The site on this target, a response regulator receiver protein from Candidatus Halobonum tyrrellensis, posed a problem of mixed chemistry. Small and oily side chains lay along a helix, with acidic residues and an arginine around them. A binder had to cover the greasy surface without stranding those charges away from water.

The target's sequence was: MLIVDDDPGVRDLHAAFLDPDYRVVTADTGDRALDLFDATVDVVLLDRQLGRSTGREVLDRIRDRGFDCRVAMVSALPFDADVADAPIDDYLTKPVSREQLAGTVDRLLARDGRGRRRTGRSDPSAR

The starting design, a 64-residue minibinder, was: GLSLNSPYEIEIPLASGEIERYYISYREGFRLIRELRRRGEVTRENYFAFLDIFAPVLAEERRR

Folding the sequences together gives this model.
Amino acid sequence: MLIVDDDPGVRDLHAAFLDPDYRVVTADTGDRALDLFDATVDVVLLDRQLGRSTGREVLDRIRDRGFDCRVAMVSALPFDADVADAPIDDYLTKPVSREQLAGTVDRLLARDGRGRRRTGRSDPSAR
Amino acid sequence: GLSLNSPYEIEIPLASGEIERYYISYREGFRLIRELRRRGEVTRENYFAFLDIFAPVLAEERRR
Repeated sequence: MLIVDDDPGVRDLHAAFLDPDYRVVTADTGDRALDLFDATVDVVLLDRQLGRSTGREVLDRIRDRGFDCRVAMVSALPFDADVADAPIDDYLTKPVSREQLAGTVDRLLARDGRGRRRTGRSDPSAR
Repeated sequence: GLSLNSPYEIEIPLASGEIERYYISYREGFRLIRELRRRGEVTRENYFAFLDIFAPVLAEERRR
């Protein structure tokens, strides 16, 4: 999964919440996020404000390239008309608790059965 | 409130059972607990306990 946030404190905290249980890659700019992005990225946690660019610009470029990864926008700003038509799967308002963040990631990963933490591809007890 | 950059007495319970005491900021403590976790020197439970303390401090700093 990919976390995109230009605030080093928030970026590092959110990665730390998830890091023990998930494979996490981080980006501090929209351009870096797009460089790291590929078809293997399943979930993106995307800040709405990214210094020189916006999370909406990054999202639009991801969707324009035909990627259908799950996207949760994570922002200090409340959900509003500026993002109401954005093709996102969830919206979280900072500050985000560990339980809220992990719960959202689990829900988004589970929709395709791609949850890294669950490893549900094989059931050892079935063998 | 609490500040990310001001030093506080921070206690870190190690996986060995020892409690280490530091006079450091929450920002420094966050870096330390992540490094200790990578080395296996803190338990998963104590790692998340620290993050649960750190998160409100980060949020308080951002309201300013």

In the starting model, the binder's two helices covered the target's Gly9, Val10, Leu13, Ala16 and Phe17, while its arginines paired with the target's Asp7, Asp19 and Asp21. Every structure and binding outcome here came from computation, and none from measurement. In each round, a script mutated the best binder so far, called the template, and only variants that improved on it were carried forward. Mutated residues always belonged to the binder.

## Round 1: Ser6 and Phe54

Ser6→Glu + Phe54→Val changed a loop serine with no steady target contact and a second-helix ring that rested on the target's Leu13. Predicted binding went down against the template. The variant had no reliable pose. Valine may have been too short to cover Leu13, though this round could not separate the two mutations.

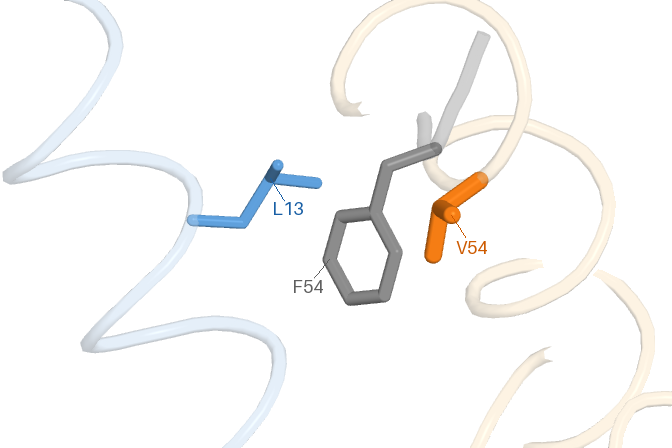
Phe54→Val beside the target's Leu13, with the old side chain in gray, the new one in orange and target residues in blue. Each close-up shows one of several predicted models, with close polar atoms joined by dashes; the text follows the consensus of the predictions, so the two can differ.

## Round 2: Asp52

Asp52→Asn altered a second-helix residue that only grazed the target's Arg98. Predicted affinity worsened, and the binder's placement became uncertain. Asparagine is about the size of aspartate but neutral, so the acid's attraction to Arg98 probably mattered more than their light contact suggested.

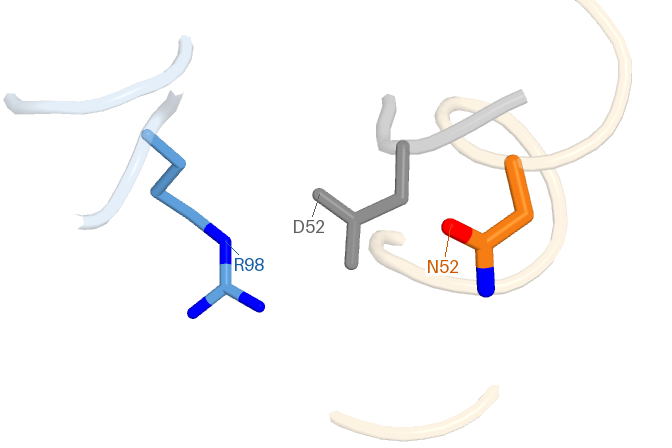
Asp52→Asn near the target's Arg98, with the variant laid onto the earlier design's pose.

## Round 3: Phe48 and Pro56

Phe48→Asn + Pro56→Met fell in the second helix, where Phe48 lay against the target's Phe17, Pro20 and Arg98, and Pro56 had no lasting contact. The variant was predicted to be a far better binder, and it became the template.

Asn48 touched only Arg98, and Met56 made no steady contact. The binder's Arg34 also lost its hold on the target's Ala16 and Asp19, and its Tyr47 lost a hydrogen bond to Ala16's backbone. The contacts therefore did not explain the gain. Removing a proline may have steadied the helix, or a smaller polar residue may have suited Arg98 better.

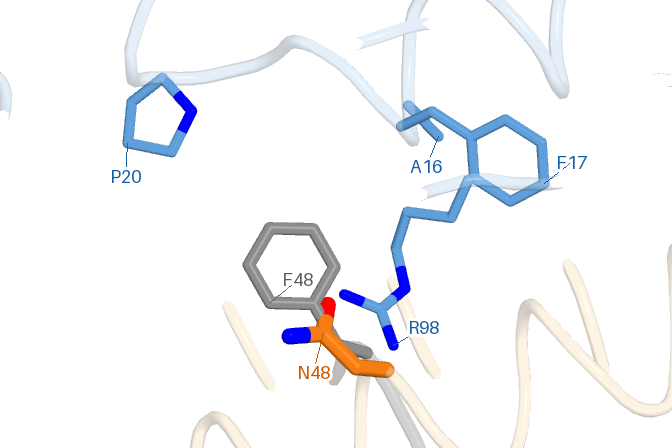
Phe48→Asn with the target's Ala16, Phe17, Pro20 and Arg98.

## Round 4: Leu51 and Leu58

Leu51→Arg + Leu58→Phe replaced two second-helix leucines. Leu51 sat on the target's Ala16 and Phe17, and Leu58 on its Gly9, Val10 and Leu13. The computed outcome was a large loss, with no dependable pose. Arginine brought a charge to an oily surface, and phenylalanine may have been too bulky so near the target's helix. Either could have been responsible.

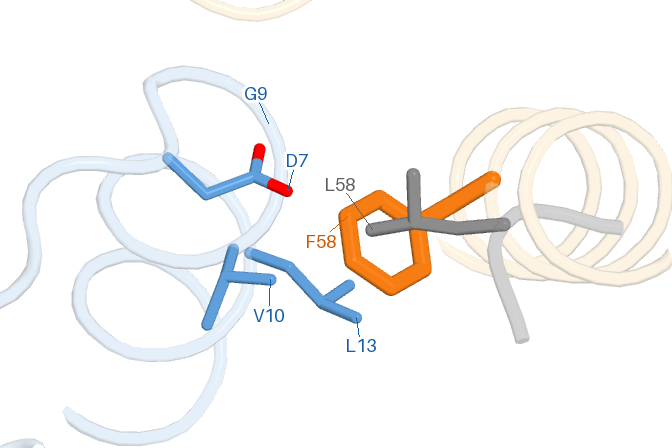
Leu58→Phe with the target's Asp7, Gly9, Val10 and Leu13.

## Round 5: Phe30

Phe30→His changed a first-helix ring lying across the target's Asp12, Leu13 and Ala16. Relative to the template, it made the predicted interaction much weaker. No clear binding arrangement emerged. Histidine is flat too, but smaller and more polar, so this spot appeared to need a hydrophobic ring face.

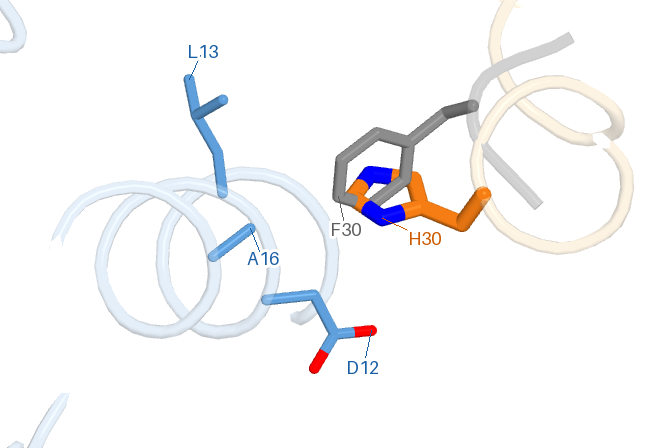
Phe30→His near the target's Asp12, Leu13 and Ala16, with the variant laid onto the earlier design's pose.

## Round 6: Glu35 and Asn46

Glu35→Arg + Asn46→Ala changed one residue in each helix, neither in steady contact with the target. The prediction was a gain, and both mutations entered the template. The new side chains stayed off the interface too, so any explanation was indirect. Alanine favors helices, and trading an acid for a base may have eased the approach to an acidic site.

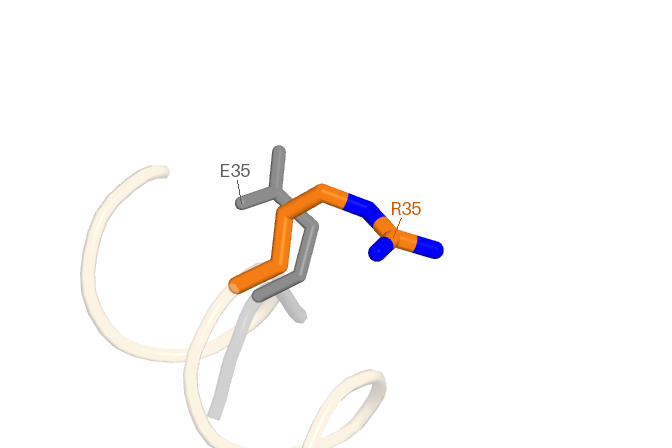
Glu35→Arg, with no target residue close enough to be drawn.

## Round 7: Ser6

Ser6→Glu returned alone, at the loop position that lacked a steady contact. Predicted binding stayed about level, and the template kept its serine. Glu6 found no partner on the target either. Although the template had since changed, this pointed to Phe54→Val as the likelier cause of the loss in round 1.

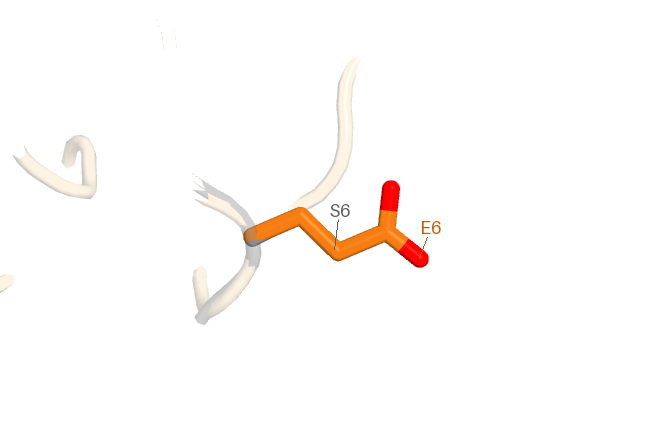
Ser6→Glu, with the old binder laid onto the new pose and no target residue close enough to be drawn.

## Round 8: Leu51 and Leu58

Leu51→Thr + Leu58→Ala shrank the leucines that covered the target's Ala16 and Phe17 and its Gly9, Val10 and Leu13. Predicted affinity worsened sharply, and the complex could not be modelled with confidence. Shorter side chains probably left gaps over the oily strip. With larger replacements also faring badly in round 4, at least one position seemed to need a close fit.

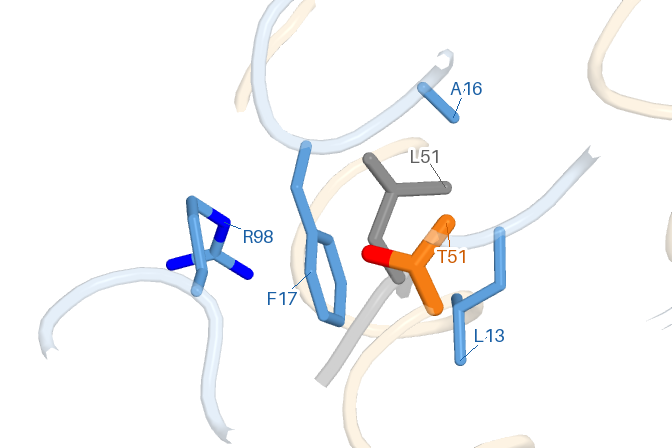
Leu51→Thr with the target's Leu13, Ala16, Phe17 and Arg98.

## Round 9: Leu51 and Ala59

Leu51→Met + Ala59→Arg changed the leucine over the target's Ala16 and Phe17, along with a second-helix alanine against its Pro95. The variant was a far worse binder in the prediction, and its position was unresolved. Methionine is usually a mild substitute for leucine, which cast suspicion on a long, charged arginine crowding Pro95. Neither was tested alone.

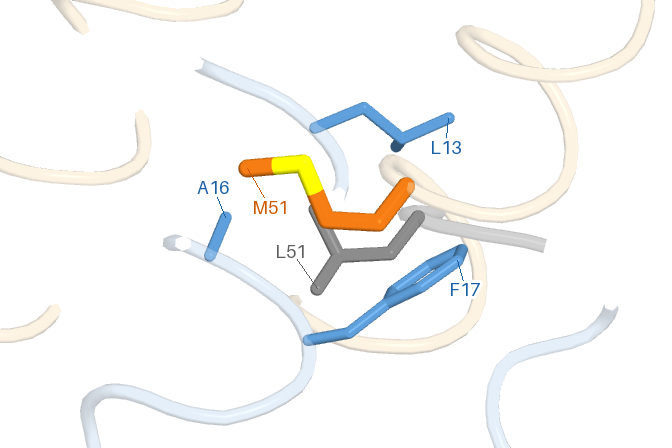
Leu51→Met with the target's Leu13, Ala16 and Phe17.

## Round 10: Asn48 and Arg62

Asn48→Lys + Arg62→Lys replaced the asparagine touching the target's Arg98 and the second-helix arginine salt-bridged to its Asp7. Against the template, the predicted result was a heavy loss. There was no trustworthy pose to inspect. Lys48 would have put a positive charge beside Arg98, while Lys62 kept its charge but lacked arginine's forked tip, which grips carboxylates well.

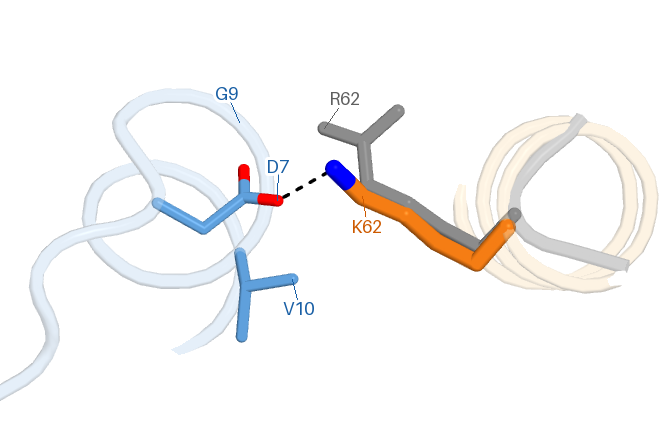
Arg62→Lys with the target's Asp7, Gly9 and Val10.

## Round 11: Phe54

Phe54→Lys swapped the ring on the target's Leu13 for a flexible, charged chain. This made the modelled interaction much weaker and left the docking in doubt. The target's Asp12 was nearby, but any attraction to it apparently could not repay the loss of a broad nonpolar surface against Leu13.

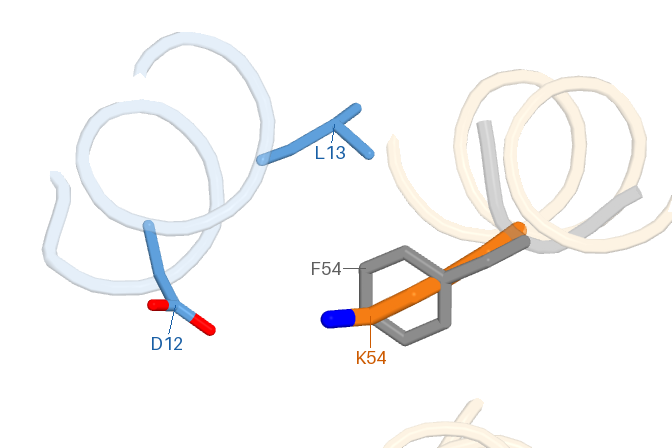
Phe54→Lys with the target's Asp12 and Leu13.

## Round 12: Arg37

Arg37→Phe changed a first-helix residue that had no consistent contact with the target. The computed verdict was a gain, making this variant the template.

Phe37 settled against the target's Pro20. The binder's Arg34 also recovered its salt bridge with Asp19, and its Tyr47 again hydrogen-bonded to Ala16's backbone. Aromatic rings stack well on proline, and this one may have anchored the edge of the interface enough to bring those polar groups into line.

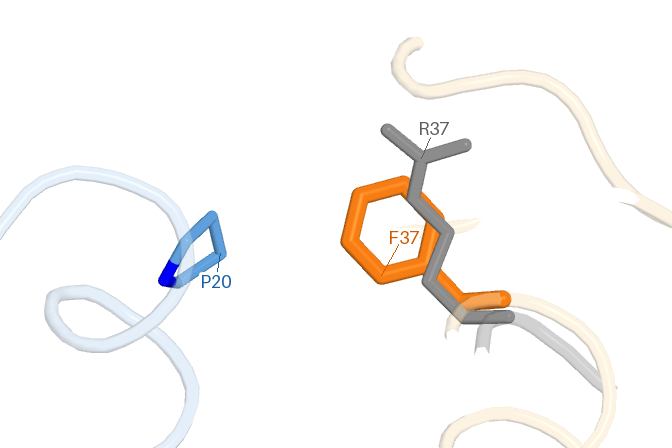
Arg37→Phe with the target's Pro20.

## Round 13: Phe54 and Leu58

Phe54→Thr + Leu58→Val shortened two residues that met the target's Leu13, with Leu58 also covering Gly9 and Val10. Predicted binding fell steeply.

Thr54 still touched Leu13, but Val58 only brushed Val10 and Leu13, and the binder's Ala55 lost its own contact with Leu13. The binder's Tyr47 picked up the target's Pro20, evidently without compensating. Packing around Leu13 had probably loosened, and both new residues branch close to the backbone, which helices tend to disfavor.

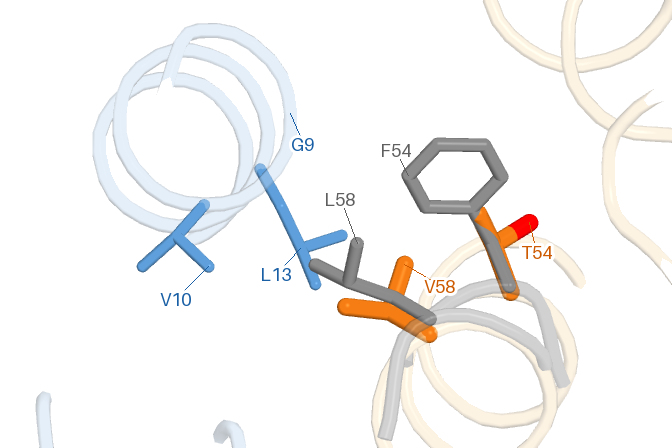
Leu58→Val and Phe54→Thr with the target's Gly9, Val10 and Leu13.

## Round 14: Arg34 and Leu51

Arg34→Glu + Leu51→Glu put acids in place of a first-helix arginine, which touched the target's Ala16 and paired with its Asp19, and the leucine over Ala16 and Phe17. Computed affinity worsened greatly, and no convincing pose was found. Glu34 would be expected to repel Asp19, and Glu51 to lose its surrounding water without gaining an ionic partner.

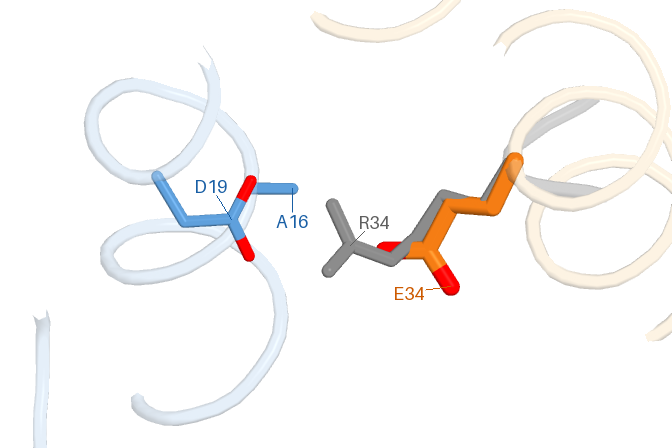
Arg34→Glu near the target's Ala16 and Asp19, with the variant laid onto the earlier design's pose.

## Round 15: Arg34 and Phe54

Arg34→Gly + Phe54→Asn removed the side chain that reached the target's Ala16 and Asp19, and replaced the ring on its Leu13. The variant was predicted to bind far less well than the template.

Gly34 made no steady contact, Asn54 scarcely reached Leu13, and the binder's Tyr47 lost its hydrogen bond to Ala16. Polar pairing and oily packing had suffered together, and glycine may also have loosened the first helix.

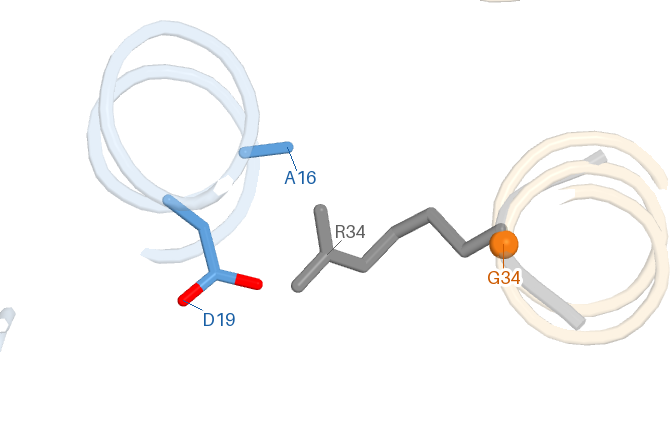
Arg34→Gly with the target's Ala16 and Asp19.

## Round 16: Tyr47 and Leu58

Tyr47→Glu + Leu58→Met changed the second-helix tyrosine that hydrogen-bonded to the target's Ala16 backbone, and the leucine on its Gly9, Val10 and Leu13. The predicted outcome was a large loss, without a credible pose. A charged glutamate cannot donate a hydrogen bond as tyrosine does, and it added acid to an acidic site. Methionine looked the gentler change, but its share was unknown.

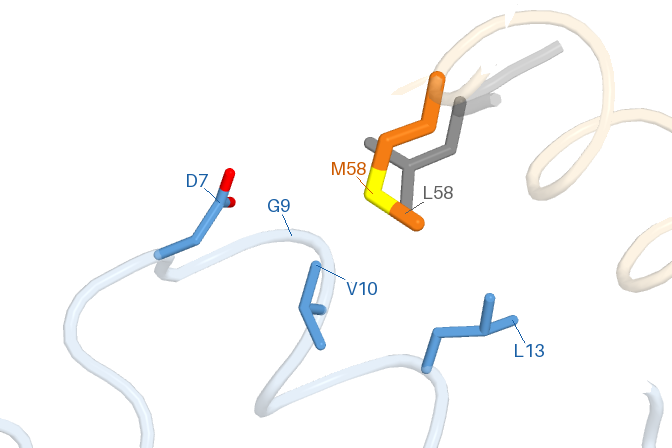
Leu58→Met with the target's Asp7, Gly9, Val10 and Leu13.

## Round 17: Asn48

Asn48→His enlarged the residue resting against the target's Arg98. Relative to the template, the predicted interaction became much weaker.

His48 kept that contact and even added a hydrogen bond to Arg98. However, the binder's Arg34 came off the target's Ala16, and its Tyr47 lost the backbone hydrogen bond there. The ring may have nudged the binder out of position, consistent with phenylalanine and lysine, both larger than asparagine, also appearing here in poorer designs.

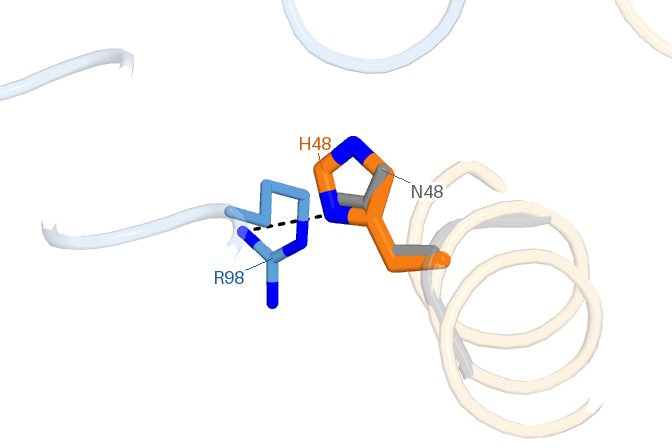
Asn48→His with the target's Arg98.

## Round 18: Phe54

Phe54→Ile replaced the ring on the target's Leu13 with a smaller side chain that was still hydrophobic. The predicted verdict was a loss, though milder than with lysine. Ile54 still met Leu13, but the binder's Ala55 no longer did. Oiliness seemed to do only part of the job, with the ring's size and shape supplying the rest.

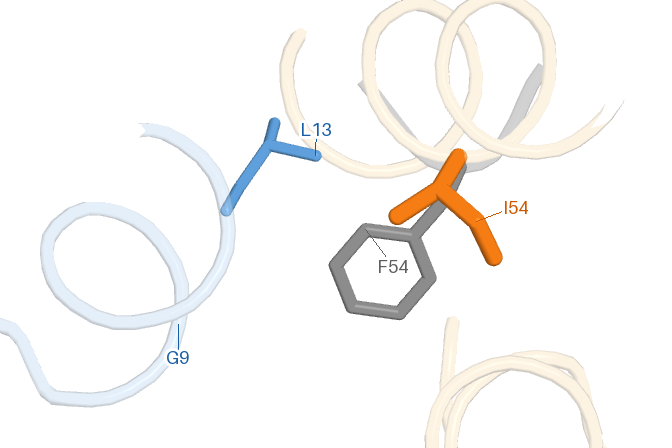
Phe54→Ile with the target's Gly9 and Leu13.

## Round 19: Phe37 and Leu51

Phe37→Ile + Leu51→Tyr changed the ring on the target's Pro20 and the leucine on its Ala16 and Phe17. Predicted binding dropped sharply, and the model offered no secure placement. Isoleucine lacked a flat face for Pro20, while tyrosine may have overfilled the leucine's space. The pairing hid which mattered more.

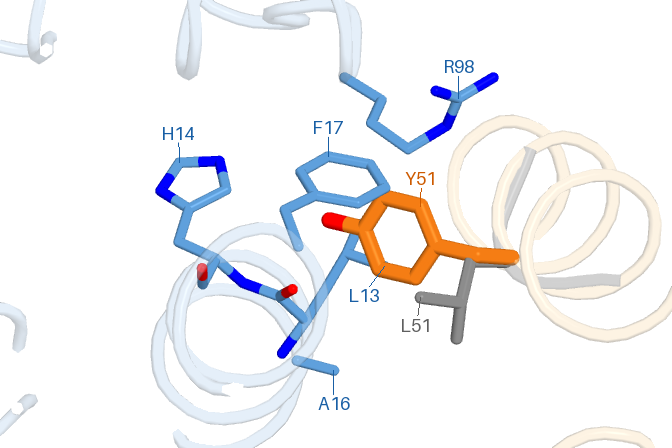
Leu51→Tyr near the target's Leu13, His14, Ala16, Phe17 and Arg98, with the variant laid onto the earlier design's pose.

## What the predictions favored

The best design came from round 12 and carried Glu35→Arg + Arg37→Phe + Asn46→Ala + Phe48→Asn + Pro56→Met. It was predicted to bind far better than the starting design, with a confidently modelled interface.

Its sequence was: GLSLNSPYEIEIPLASGEIERYYISYREGFRLIRRLFRRGEVTREAYNAFLDIFAMVLAEERRR

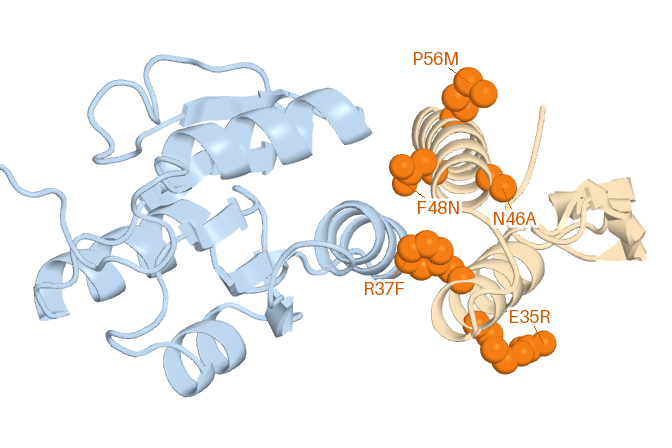
The whole final complex, with the target in pale blue, the binder in pale orange and side chains that differ from the start as orange spheres.

The predictions favored well-fitted hydrophobic cover along the target's helix. The binder's Phe30 and Phe54 on Leu13 had direct support from single mutations, as did Phe37 on Pro20. Leu51 and Leu58 completed the cover, with small alanines at 55 and 59 against the target's Leu13 and Pro95. Every variant that changed either leucine fared far worse, though each carried two mutations.

Around that core, the favored design matched the target's polar groups. The binder's Arg34, Arg44 and Arg62 paired with Asp19, Asp21 and Asp7, and its Tyr47 bonded to Ala16's backbone, but none of these was tested alone. Beside the target's Arg98, the predictions preferred a compact asparagine at 48 and an aspartate at 52, which formed a salt bridge in the final model despite the target's like-charged Glu99 nearby.

They argued against putting charged or polar groups on the oily strip, shrinking or overfilling the side chains that covered it, and crowding position 48, even for an extra hydrogen bond.